# Side-chain swaps in a nanobody against CheD

The target is the probable chemoreceptor glutamine deamidase CheD from Burkholderiales.

Target sequence: MPYSHAAQAGPCELLLQPGDYFVGGGGCRVRTLLGSCVSIVLWDPLRRIGAMSHFLLARRPAGCRQPSARYADDALALMATRLGALGVDLRRCEARIFGGADMFGRPPRAGLPRIGLENGECARQLLSERGIAVHGEHLFGSAYRVIVFEPGSGAVWLRHGGAGLVH

Starting nanobody, numbered sequentially along the chain: EVQLQESGGGLVQAGGSLRLSCAASGSISRLSIMGWYRQAPGKQREVVAVITSNGYAIYVDSVKGRFTISRDNAKNTVYLQMNSLKPEDTAVYYCNVEYSFNLDDVEWGKGTLVTVSS

Backbone model:
């Protein structure tokens, strides 16, 4: 039984905001806009079920006990739980990672946070720790991204805006 | 057919403010993404700010704290409030809309000139 974030009879089209995640199968297309945030996409080719996140920060603050998909580790754990409930073996999933842009348009400066870099590196580490193979990455740089994930086919479509670039 | 029309450009002294508007006509997805871009003479067009229908926005760093993107979904209109303008902000400003989940479904406005004098 596919798990869907939104129940719809027609085309299932979803826009993930920061802190959202999706787990589900065919009939859906899931879109997100990424600046310094990162999306982990997981796809099970056997069951044709996938998951997608949009997280803002690598780790939940130490005093906070509430899990939130705003944090990379929580987002992956939440997706893993729901995929597991659907019988998915995460070690057989194909992972892709997107985002982590630095929107400065010039060289980094001391004292400025490198949130995009931290998010992208954290995503890599978390997937490695779980033994999930990364089949592709489109990370970092200075341009925002729009991605669309189709869980039924496993396809991910990408538009990369560029630092001043258009199409 | 989606069409876009920018307004609000003009000549302003450094330190001044302008508010750009861009209204989209035609049918656009309620989950559309709208944005502002600019092109200075001799340069490539660059993103200024992009906003989702739910209000999530991203900015190029050079305008953070000075520019604010917003949108009115009922009017299919995106705005750019530009404060503390500098001569380097001089450019033709374009709006766009990604009006469906097909990534090729992008429409651009004709542009509005902003000139910031020192």
């Amino acid at each position: 039984m596919p798990y869907s974030h939104a129940a719809q009879a027609g085309p299932c089209e979803l826009l993930l905001q920061p802190g959202d995640y999706f787990v589900g199968g065919g009939g859906c297309r899931v879109r997100t806009l990424l600046g310094s945030c990162v999306s982990i996409v997981l796809w099970d080719p056997l069951r044709r079920i996938g998951a997608m996140s949009h997280f803002l920060l690598a780790r939940r603050p130490a005093g906070c006990r509430q899990p939130s998909a705003r944090y990379a580790d929580d987002a992956l754990a939440l997706m893993a739980t729901r995929l597991g409930a659907l019988g998915v073996d995460l070690r057989r999933c194909e992972a892709r990672i997107f985002g982590g842009a630095d929107m400065f348009g010039r060289p980094p400066r001391a004292g400025l946070p490198r949130i995009g870099l931290e998010n992208g590196e954290c995503a890599r580490q978390l997937l490695s720790e779980r033994g999930i193979a990364v089949h592709g990455e489109h990370l970092f740089g200075s341009a925002y991204r729009v991605i669309v994930f189709e869980p039924g086919s496993g396809a991910v479509w990408l538009r990369h805006g560029g630092a001043g670039l258009v199409h | 057919e989606v069409q876009l029309q920018e307004s609000g450009g003009g000549l302003v002294q450094a330190g001044g403010s302008l508010r750009l508007s861009c209204a989209a006509s035609g049918s656009i997805s309620r989950l559309s993404i709208m944005g502002w871009y600019r092109q200075a003479p001799g340069k490539q067009r660059e993103v200024v700010a992009v906003i989702t229908s739910n209000g999530y926005a991203i900015y190029v760093d050079s305008v953070k704290g000075r520019f604010t993107i917003s949108r009115d979904n009922a009017k299919n209109t995106v705005y750019l409030q530009m404060n503390s303008l500098k001569p380097e902000d001089t450019a033709v400003y374009y709006c766009n809309v990604e009006y469906s989940f097909n990534l090729d479904d992008v429409e651009w406005g004709k542009g509005t000139l902003v000139t910031v004098s020192s």

None of these binders has been made or tested, so every structure and binding effect is a prediction.

1. What happens with I33T and N102R? The binder's Ile33, in CDR1, rests against target Arg31 and Val146, while Asn102, in CDR3, grazes target Arg29. The modelled interface improves, and this candidate becomes the current lead. Thr33 only brushes the old partners, but Arg102 and neighbouring Phe101 now meet target Trp157. Packing around that broad aromatic ring may explain the gain, although neither swap is tried alone.

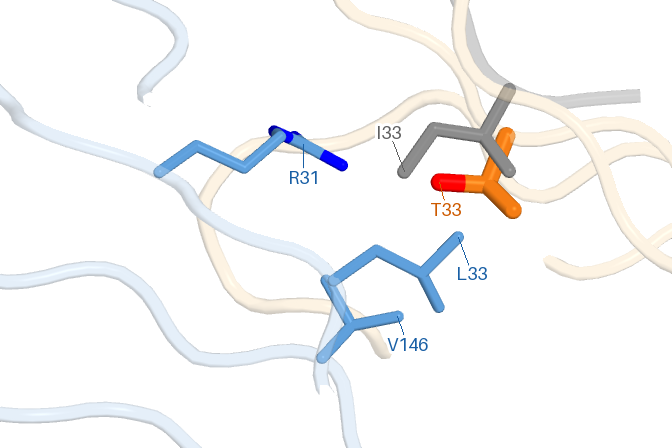
I33T beside target Arg31, Leu33 and Val146, with the old side chain gray, the new one orange and target residues blue. These views use one predicted model apiece and draw its polar contacts as dashes; the text goes by what most predictions agree on, which may be fewer bonds.

2. How do N54T and L103I fare? In CDR2, Asn54 touches target Leu15 and makes a backbone hydrogen bond to Gln17. In CDR3, Leu103 lies across target strand residues Val146 to Val148 and Trp157 to Arg159. Predicted affinity is much lower. Thr54 lacks the hydrogen bond, and although Ile103 keeps most partners, binder Phe101 and Arg102 leave target Trp157. Either loss could matter.

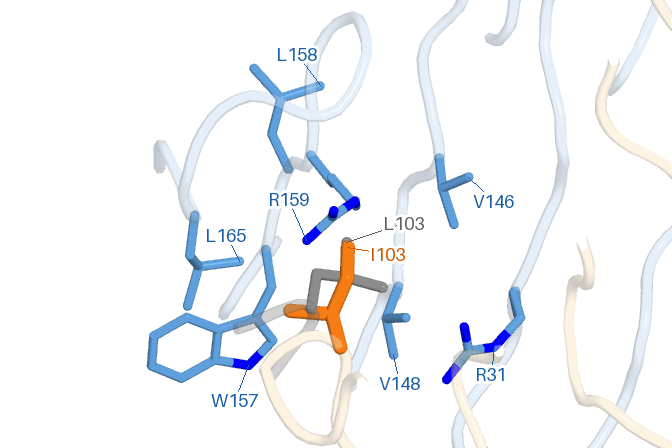
L103I among target Val146, Val148, Trp157, Leu158 and Arg159.

3. What follows from S32G and E98H? Ser32 in CDR1 skims target Arg31, and Glu98 in CDR3 leans on target Arg159. This candidate is far less likely to bind, by the model. It cannot be placed reliably on the target. Removing a negative charge near arginines is a plausible cause, though glycine may also loosen CDR1.

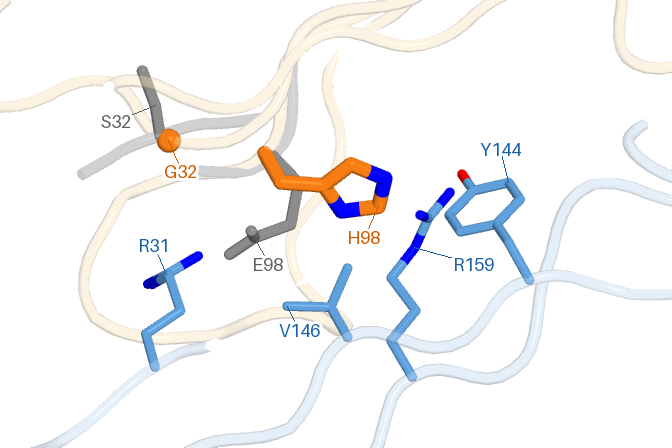
E98H and S32G laid onto the lead's pose, near target Arg31, Tyr144, Val146 and Arg159.

4. What do L31W and I58P do? Leu31 in CDR1 contacts target Glu13, Leu14 and Leu15 and has a backbone hydrogen bond to Arg31. Ile58 in CDR2 meets target Leu33, Leu34 and Met103. The pair is predicted to be strongly deleterious. No dependable binding arrangement emerges. Tryptophan may be too bulky here, or proline may distort the binder's backbone.

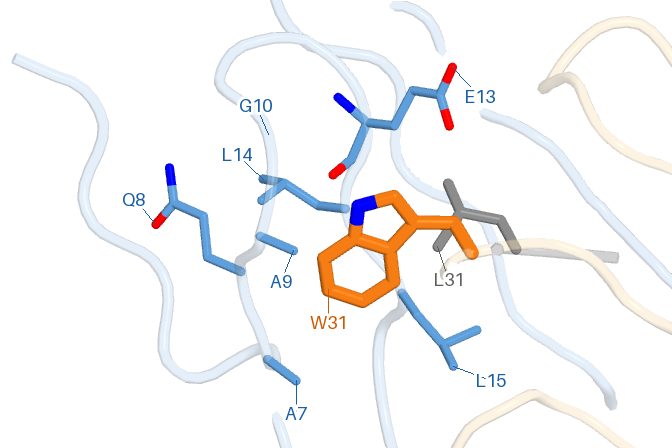
L31W near target Glu13, Leu14 and Leu15.

5. And if the swaps are L31N and L103Q? The binder's Leu31 covers the target strand around Leu14, while its Leu103 covers the patch around target Val148 and Trp157. Predicted affinity falls steeply. The binder's position becomes uncertain, perhaps because polar amides are poor substitutes for leucine on these largely hydrophobic surfaces.

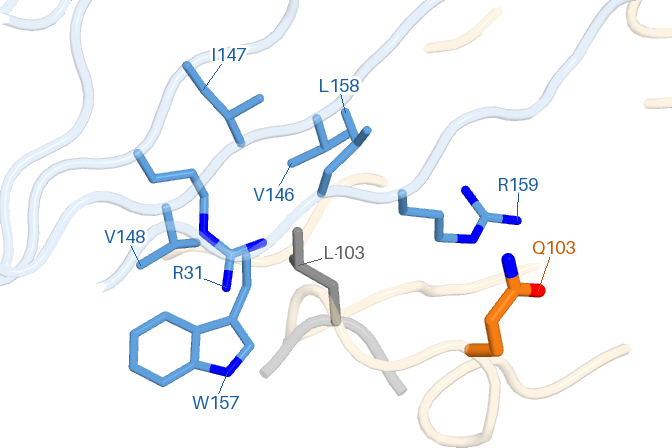
L103Q laid onto the lead's pose, with target Val146 to Val148 and Trp157 to Arg159.

6. How does L31N behave alongside S32N? Binder Leu31 sits against target Glu13 to Leu15, and binder Ser32 lightly contacts target Arg31. The combination is predicted to be neutral, and the current lead stays. Asn31 hydrogen-bonds to the side chain and backbone of target Glu13 and still touches Leu15, while Asn32 adds little. Polar bonds may compensate for lost packing, which casts suspicion on L103Q in the previous candidate.

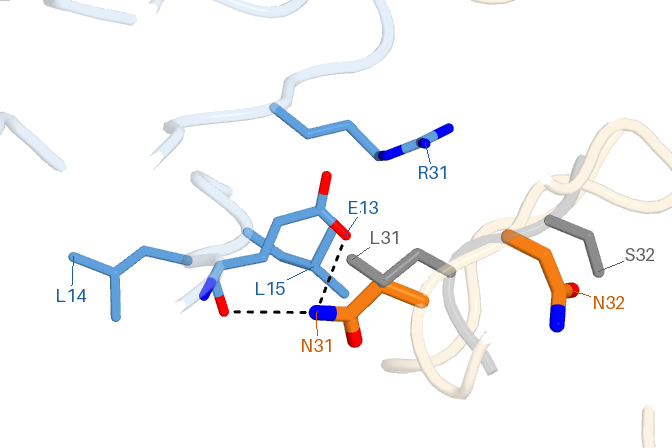
L31N and S32N with target Glu13, Leu14, Leu15 and Arg31.

7. What comes of S32L with L103N? Binder Ser32 hardly reaches target Arg31, whereas binder Leu103 is seated among target Val146, Val148 and Trp157. The modelled interface deteriorates sharply. The binder shifts, with Leu32 meeting target Glu13 and Arg31, and Asp104 reaching target Gly164 and Leu165. Asn103 finds no lasting partner, and the new contacts apparently cannot replace the leucine's hydrophobic packing.

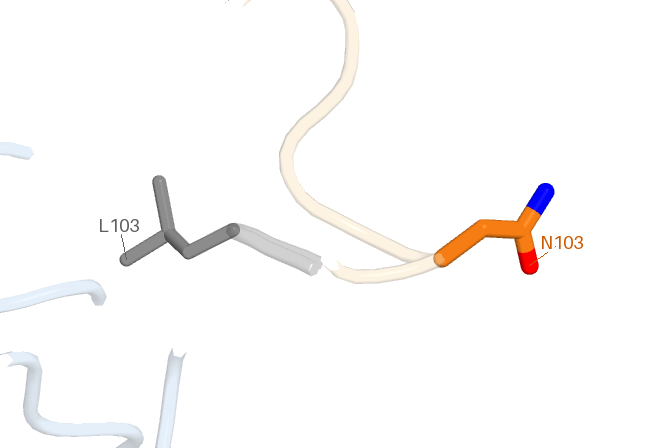
L103N with the old binder laid onto the new pose and no target residue near enough to draw.

8. What is the effect of N54D and F101L? Binder Asn54 contacts target Leu15 and Gln17, and Phe101 in CDR3 lies against target Arg29 and Trp157. By the model, binding becomes much less likely. There is no trustworthy pose to inspect, but a new charge beside target Leu15 or the loss of the aromatic ring could be responsible.

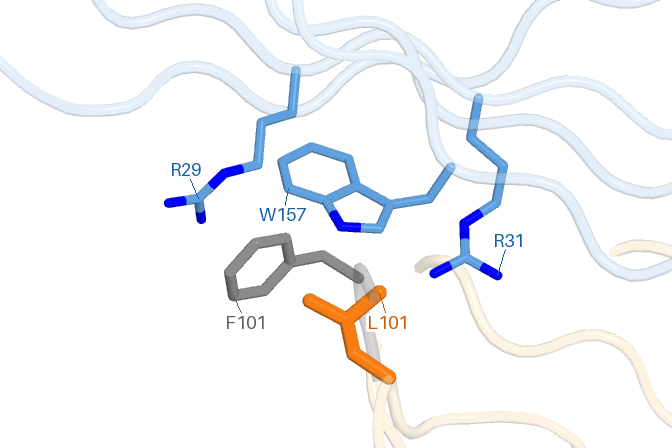
F101L laid onto the lead's pose, beside target Arg29, Arg31 and Trp157.

9. Where do T33A and Y56S take the design? Binder Thr33 grazes target Arg31 and Val146, while Tyr56 in CDR2 nestles against target Gln17, Pro18, Leu33 and His54. Predicted affinity is about the same, so the lead is kept. Ala33 brushes target Arg31 and Ser56 brushes target Leu15, in a different pose. These contacts do not explain why losing the ring is tolerated.

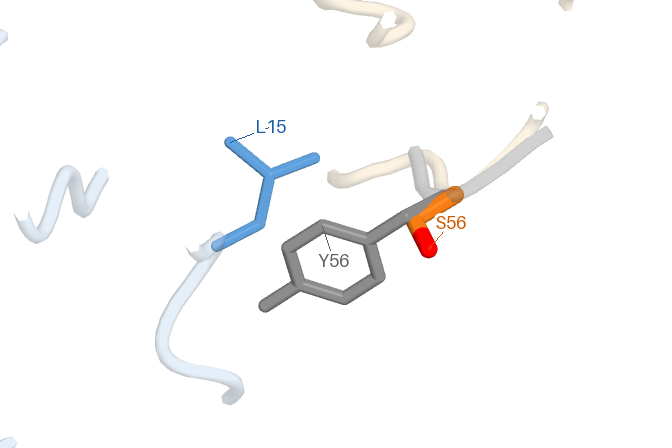
Y56S near target Leu15, with the old binder laid onto the new pose.

10. What about G55H and F101M? Gly55 in CDR2 just reaches target Gln17, and binder Phe101 contacts target Arg29 and Trp157. These swaps are predicted to be highly deleterious. His55 has no stable partner, while Met101 turns to target Glu13 and Arg31, with a backbone hydrogen bond to the latter. Binder Arg102 loses target Trp157, and Leu103 loses target Ile147. Thinner CDR3 packing may be the cost, or CDR2 may need glycine's flexibility.

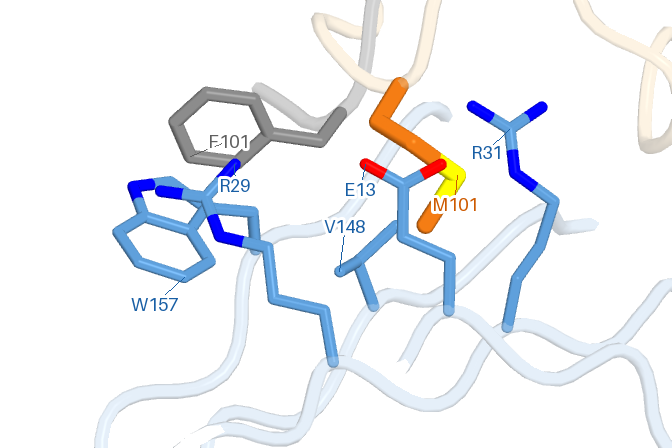
F101M among target Glu13, Arg29, Arg31, Val148 and Trp157.

11. What does L103G do alone? The binder's leucine spans the target strands carrying Val146 to Val148 and Trp157 to Arg159. Predicted affinity is far lower. Gly103 makes only faint contact with target Arg31, Trp157 and Arg159, and a new backbone hydrogen bond from binder Phe101 to target Arg31 does not compensate. This isolated swap suggests that Leu103 is a hydrophobic anchor, consistent with the earlier candidates that replace it.

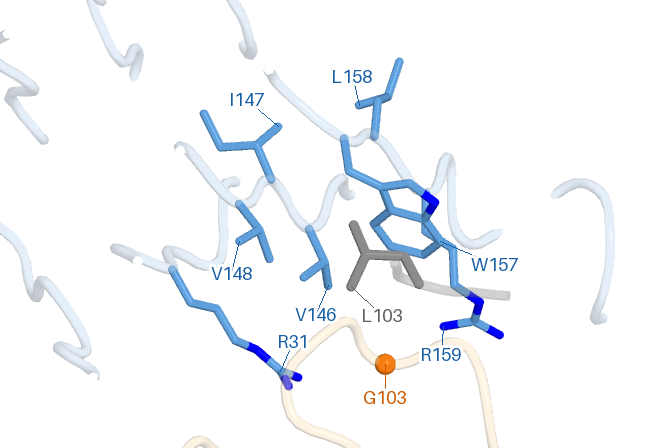
L103G facing target Arg31, Val146 to Val148 and Trp157 to Arg159.

12. How do S29Y and V106W play out? Ser29 in CDR1 skims target Glu13, and Val106 in CDR3 rests on target Arg159. The candidate is more likely to bind, by the model, and becomes the current lead. Tyr29 hydrogen-bonds to target Glu13 and lies against it and Arg31, while Trp106 keeps the same partner as valine. Binder Phe101 gains a backbone hydrogen bond to target Arg31, and Arg102 leaves target Trp157. Tyrosine's reach and hydroxyl offer a plausible explanation, but the two swaps are not separated.

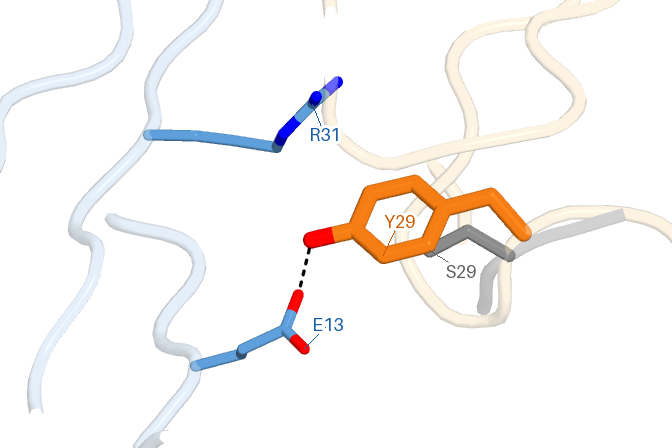
S29Y beside target Glu13 and Arg31.

13. What results from T52L and E98A? Thr52 in CDR2 sits against target Leu15 and Leu33, and binder Glu98 now forms a salt bridge with target Arg31. The modelled interface deteriorates severely. No convincing pose remains. Alanine cannot pair with arginine, and leucine may crowd the space that threonine fits. Both candidates lacking Glu98 fare poorly, though each carries another swap.

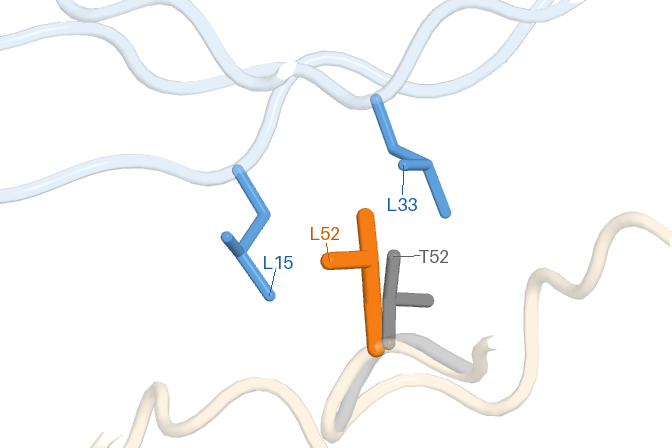
T52L next to target Leu15 and Leu33.

14. What changes with T33Y and F101E? Binder Thr33 lightly touches target Arg31 and Val146, while Phe101 lies on target Arg29 and bonds through its backbone to Arg31. Predicted affinity drops a long way. Tyr33 gains packing with target Leu15, Leu33 and Val146, and Glu101 keeps the backbone bond but loses target Arg29. As in the other Phe101 swaps, the missing ring may matter, although tyrosine could also contribute.

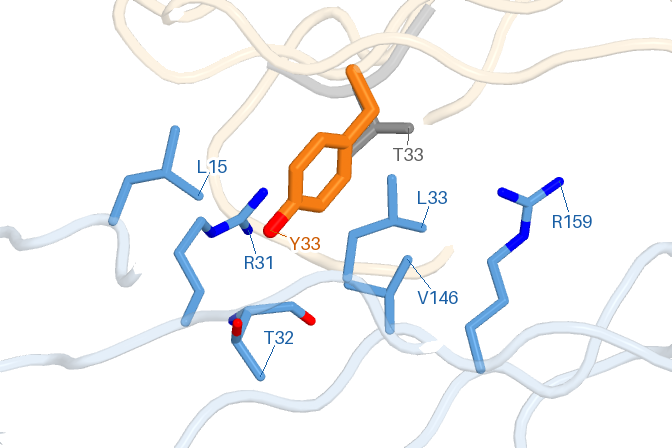
T33Y among target Leu15, Arg31, Leu33 and Val146.

15. How does the design respond to R30N and I58N? Arg30 in CDR1 grazes target Glu13, and binder Ile58 contacts target Leu33 and Tyr144. The model makes binding far less likely. It gives no reliable placement. Putting a polar amide against that hydrophobic patch seems costly, but R30N cannot be excluded.

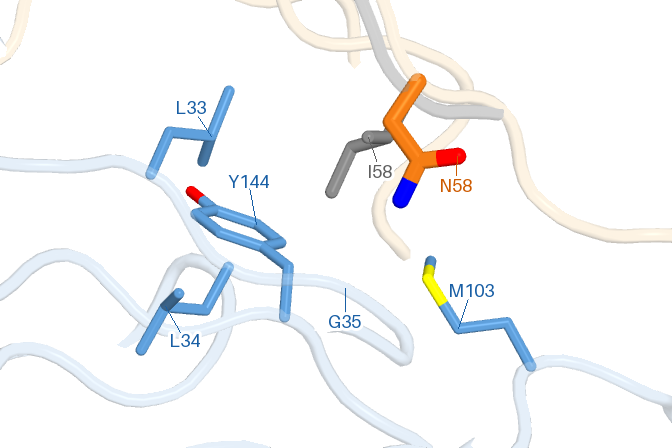
I58N laid onto the lead's pose, near target Leu33, Leu34, Gly35, Met103 and Tyr144.

16. What does S100Y bring on its own? Ser100 in CDR3 makes glancing contact with target Arg31. The swap is predicted to be deleterious. Tyr100 holds no consistent contact with the target, so the ring seems to add bulk without useful packing.

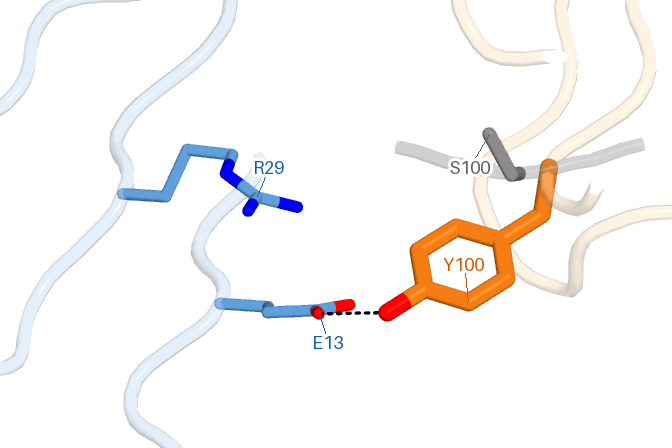
S100Y with target Glu13 and Arg29.

17. What does W106I bring on its own? The binder's Trp106 leans against target Arg159. The swap is predicted to be beneficial and joins the current lead. Ile106 touches the same arginine, so the contacts do not explain the gain. A compact aliphatic group may simply fit more easily along the arginine's hydrocarbon stem.

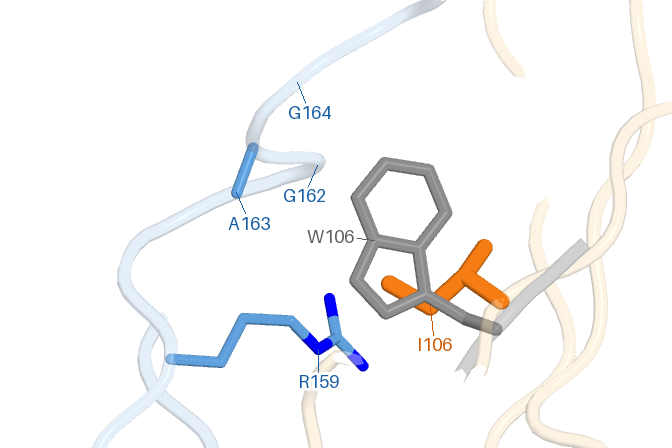
W106I near target Arg159, Gly162, Ala163 and Gly164.

18. What happens with Y29I and L103V? Binder Tyr29 hydrogen-bonds to target Glu13 and touches Arg31, while Leu103 fills the patch around target Val148 and makes a backbone hydrogen bond to Arg159. Predicted affinity is much lower, and the lead stands. The candidate has no well-defined pose. Isoleucine lacks tyrosine's hydroxyl and valine lacks leucine's reach, so both sites may suffer.

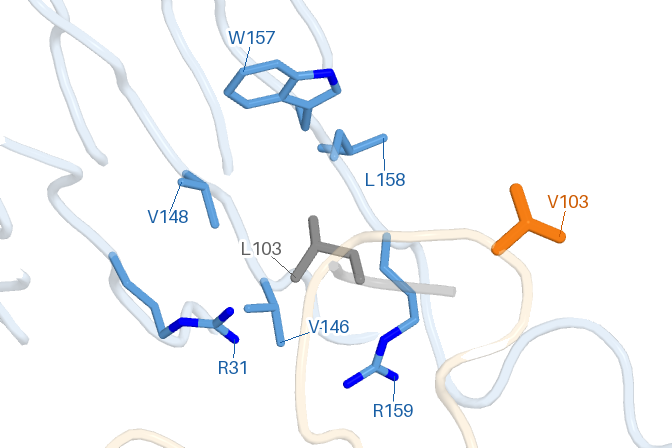
L103V laid onto the lead's pose, among target Val146, Val148 and Trp157 to Arg159.

The best design overall is candidate 17, which carries S29Y, I33T, N102R and V106I relative to the start. Its predicted affinity is far higher than that of the starting nanobody, and its interface is modelled with confidence.

Final sequence: EVQLQESGGGLVQAGGSLRLSCAASGSIYRLSTMGWYRQAPGKQREVVAVITSNGYAIYVDSVKGRFTISRDNAKNTVYLQMNSLKPEDTAVYYCNVEYSFRLDDIEWGKGTLVTVSS

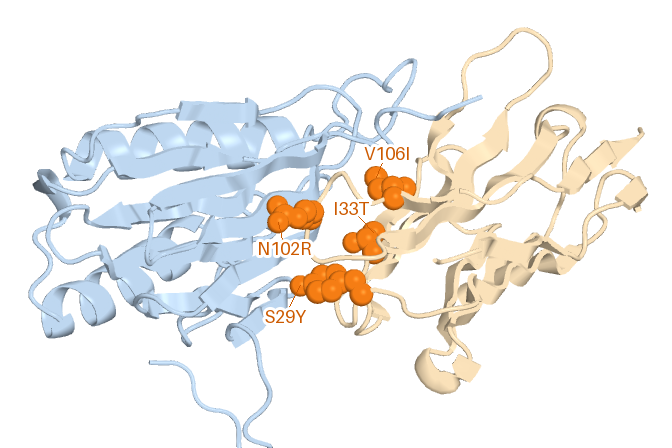
The final complex, with the target pale blue, the binder pale orange and side chains that differ from the start as orange spheres.

The predictions most clearly favor leucine at binder position 103, against target Val146, Val148 and Trp157 to Arg159. Every candidate replacing it fares much worse, even with isoleucine or valine, although only glycine is tried alone. Nearby, they prefer isoleucine to tryptophan at binder position 106. Paired swaps suggest keeping acidic Glu98 for target Arg31 and Arg159, aromatic Phe101 for target Arg29, and Tyr29 for hydrogen bonding to target Glu13.

The rest of the modelled interface favors modestly sized side chains with nonpolar surface, with binder Val50, Thr52 and Ile58 gathered around target Leu33. The framework contributes through Tyr37, hydrogen-bonded to target Tyr144, and Asp61, bonded backbone to backbone with target Met103, though neither is varied. Binder position 31 can take leucine or, in one pairing, a hydrogen-bonding asparagine. Overall, the predictions argue against shrinking Leu103 or making it polar, removing the charge that faces the target's arginines, and adding bulk that finds no partner, as at binder position 100.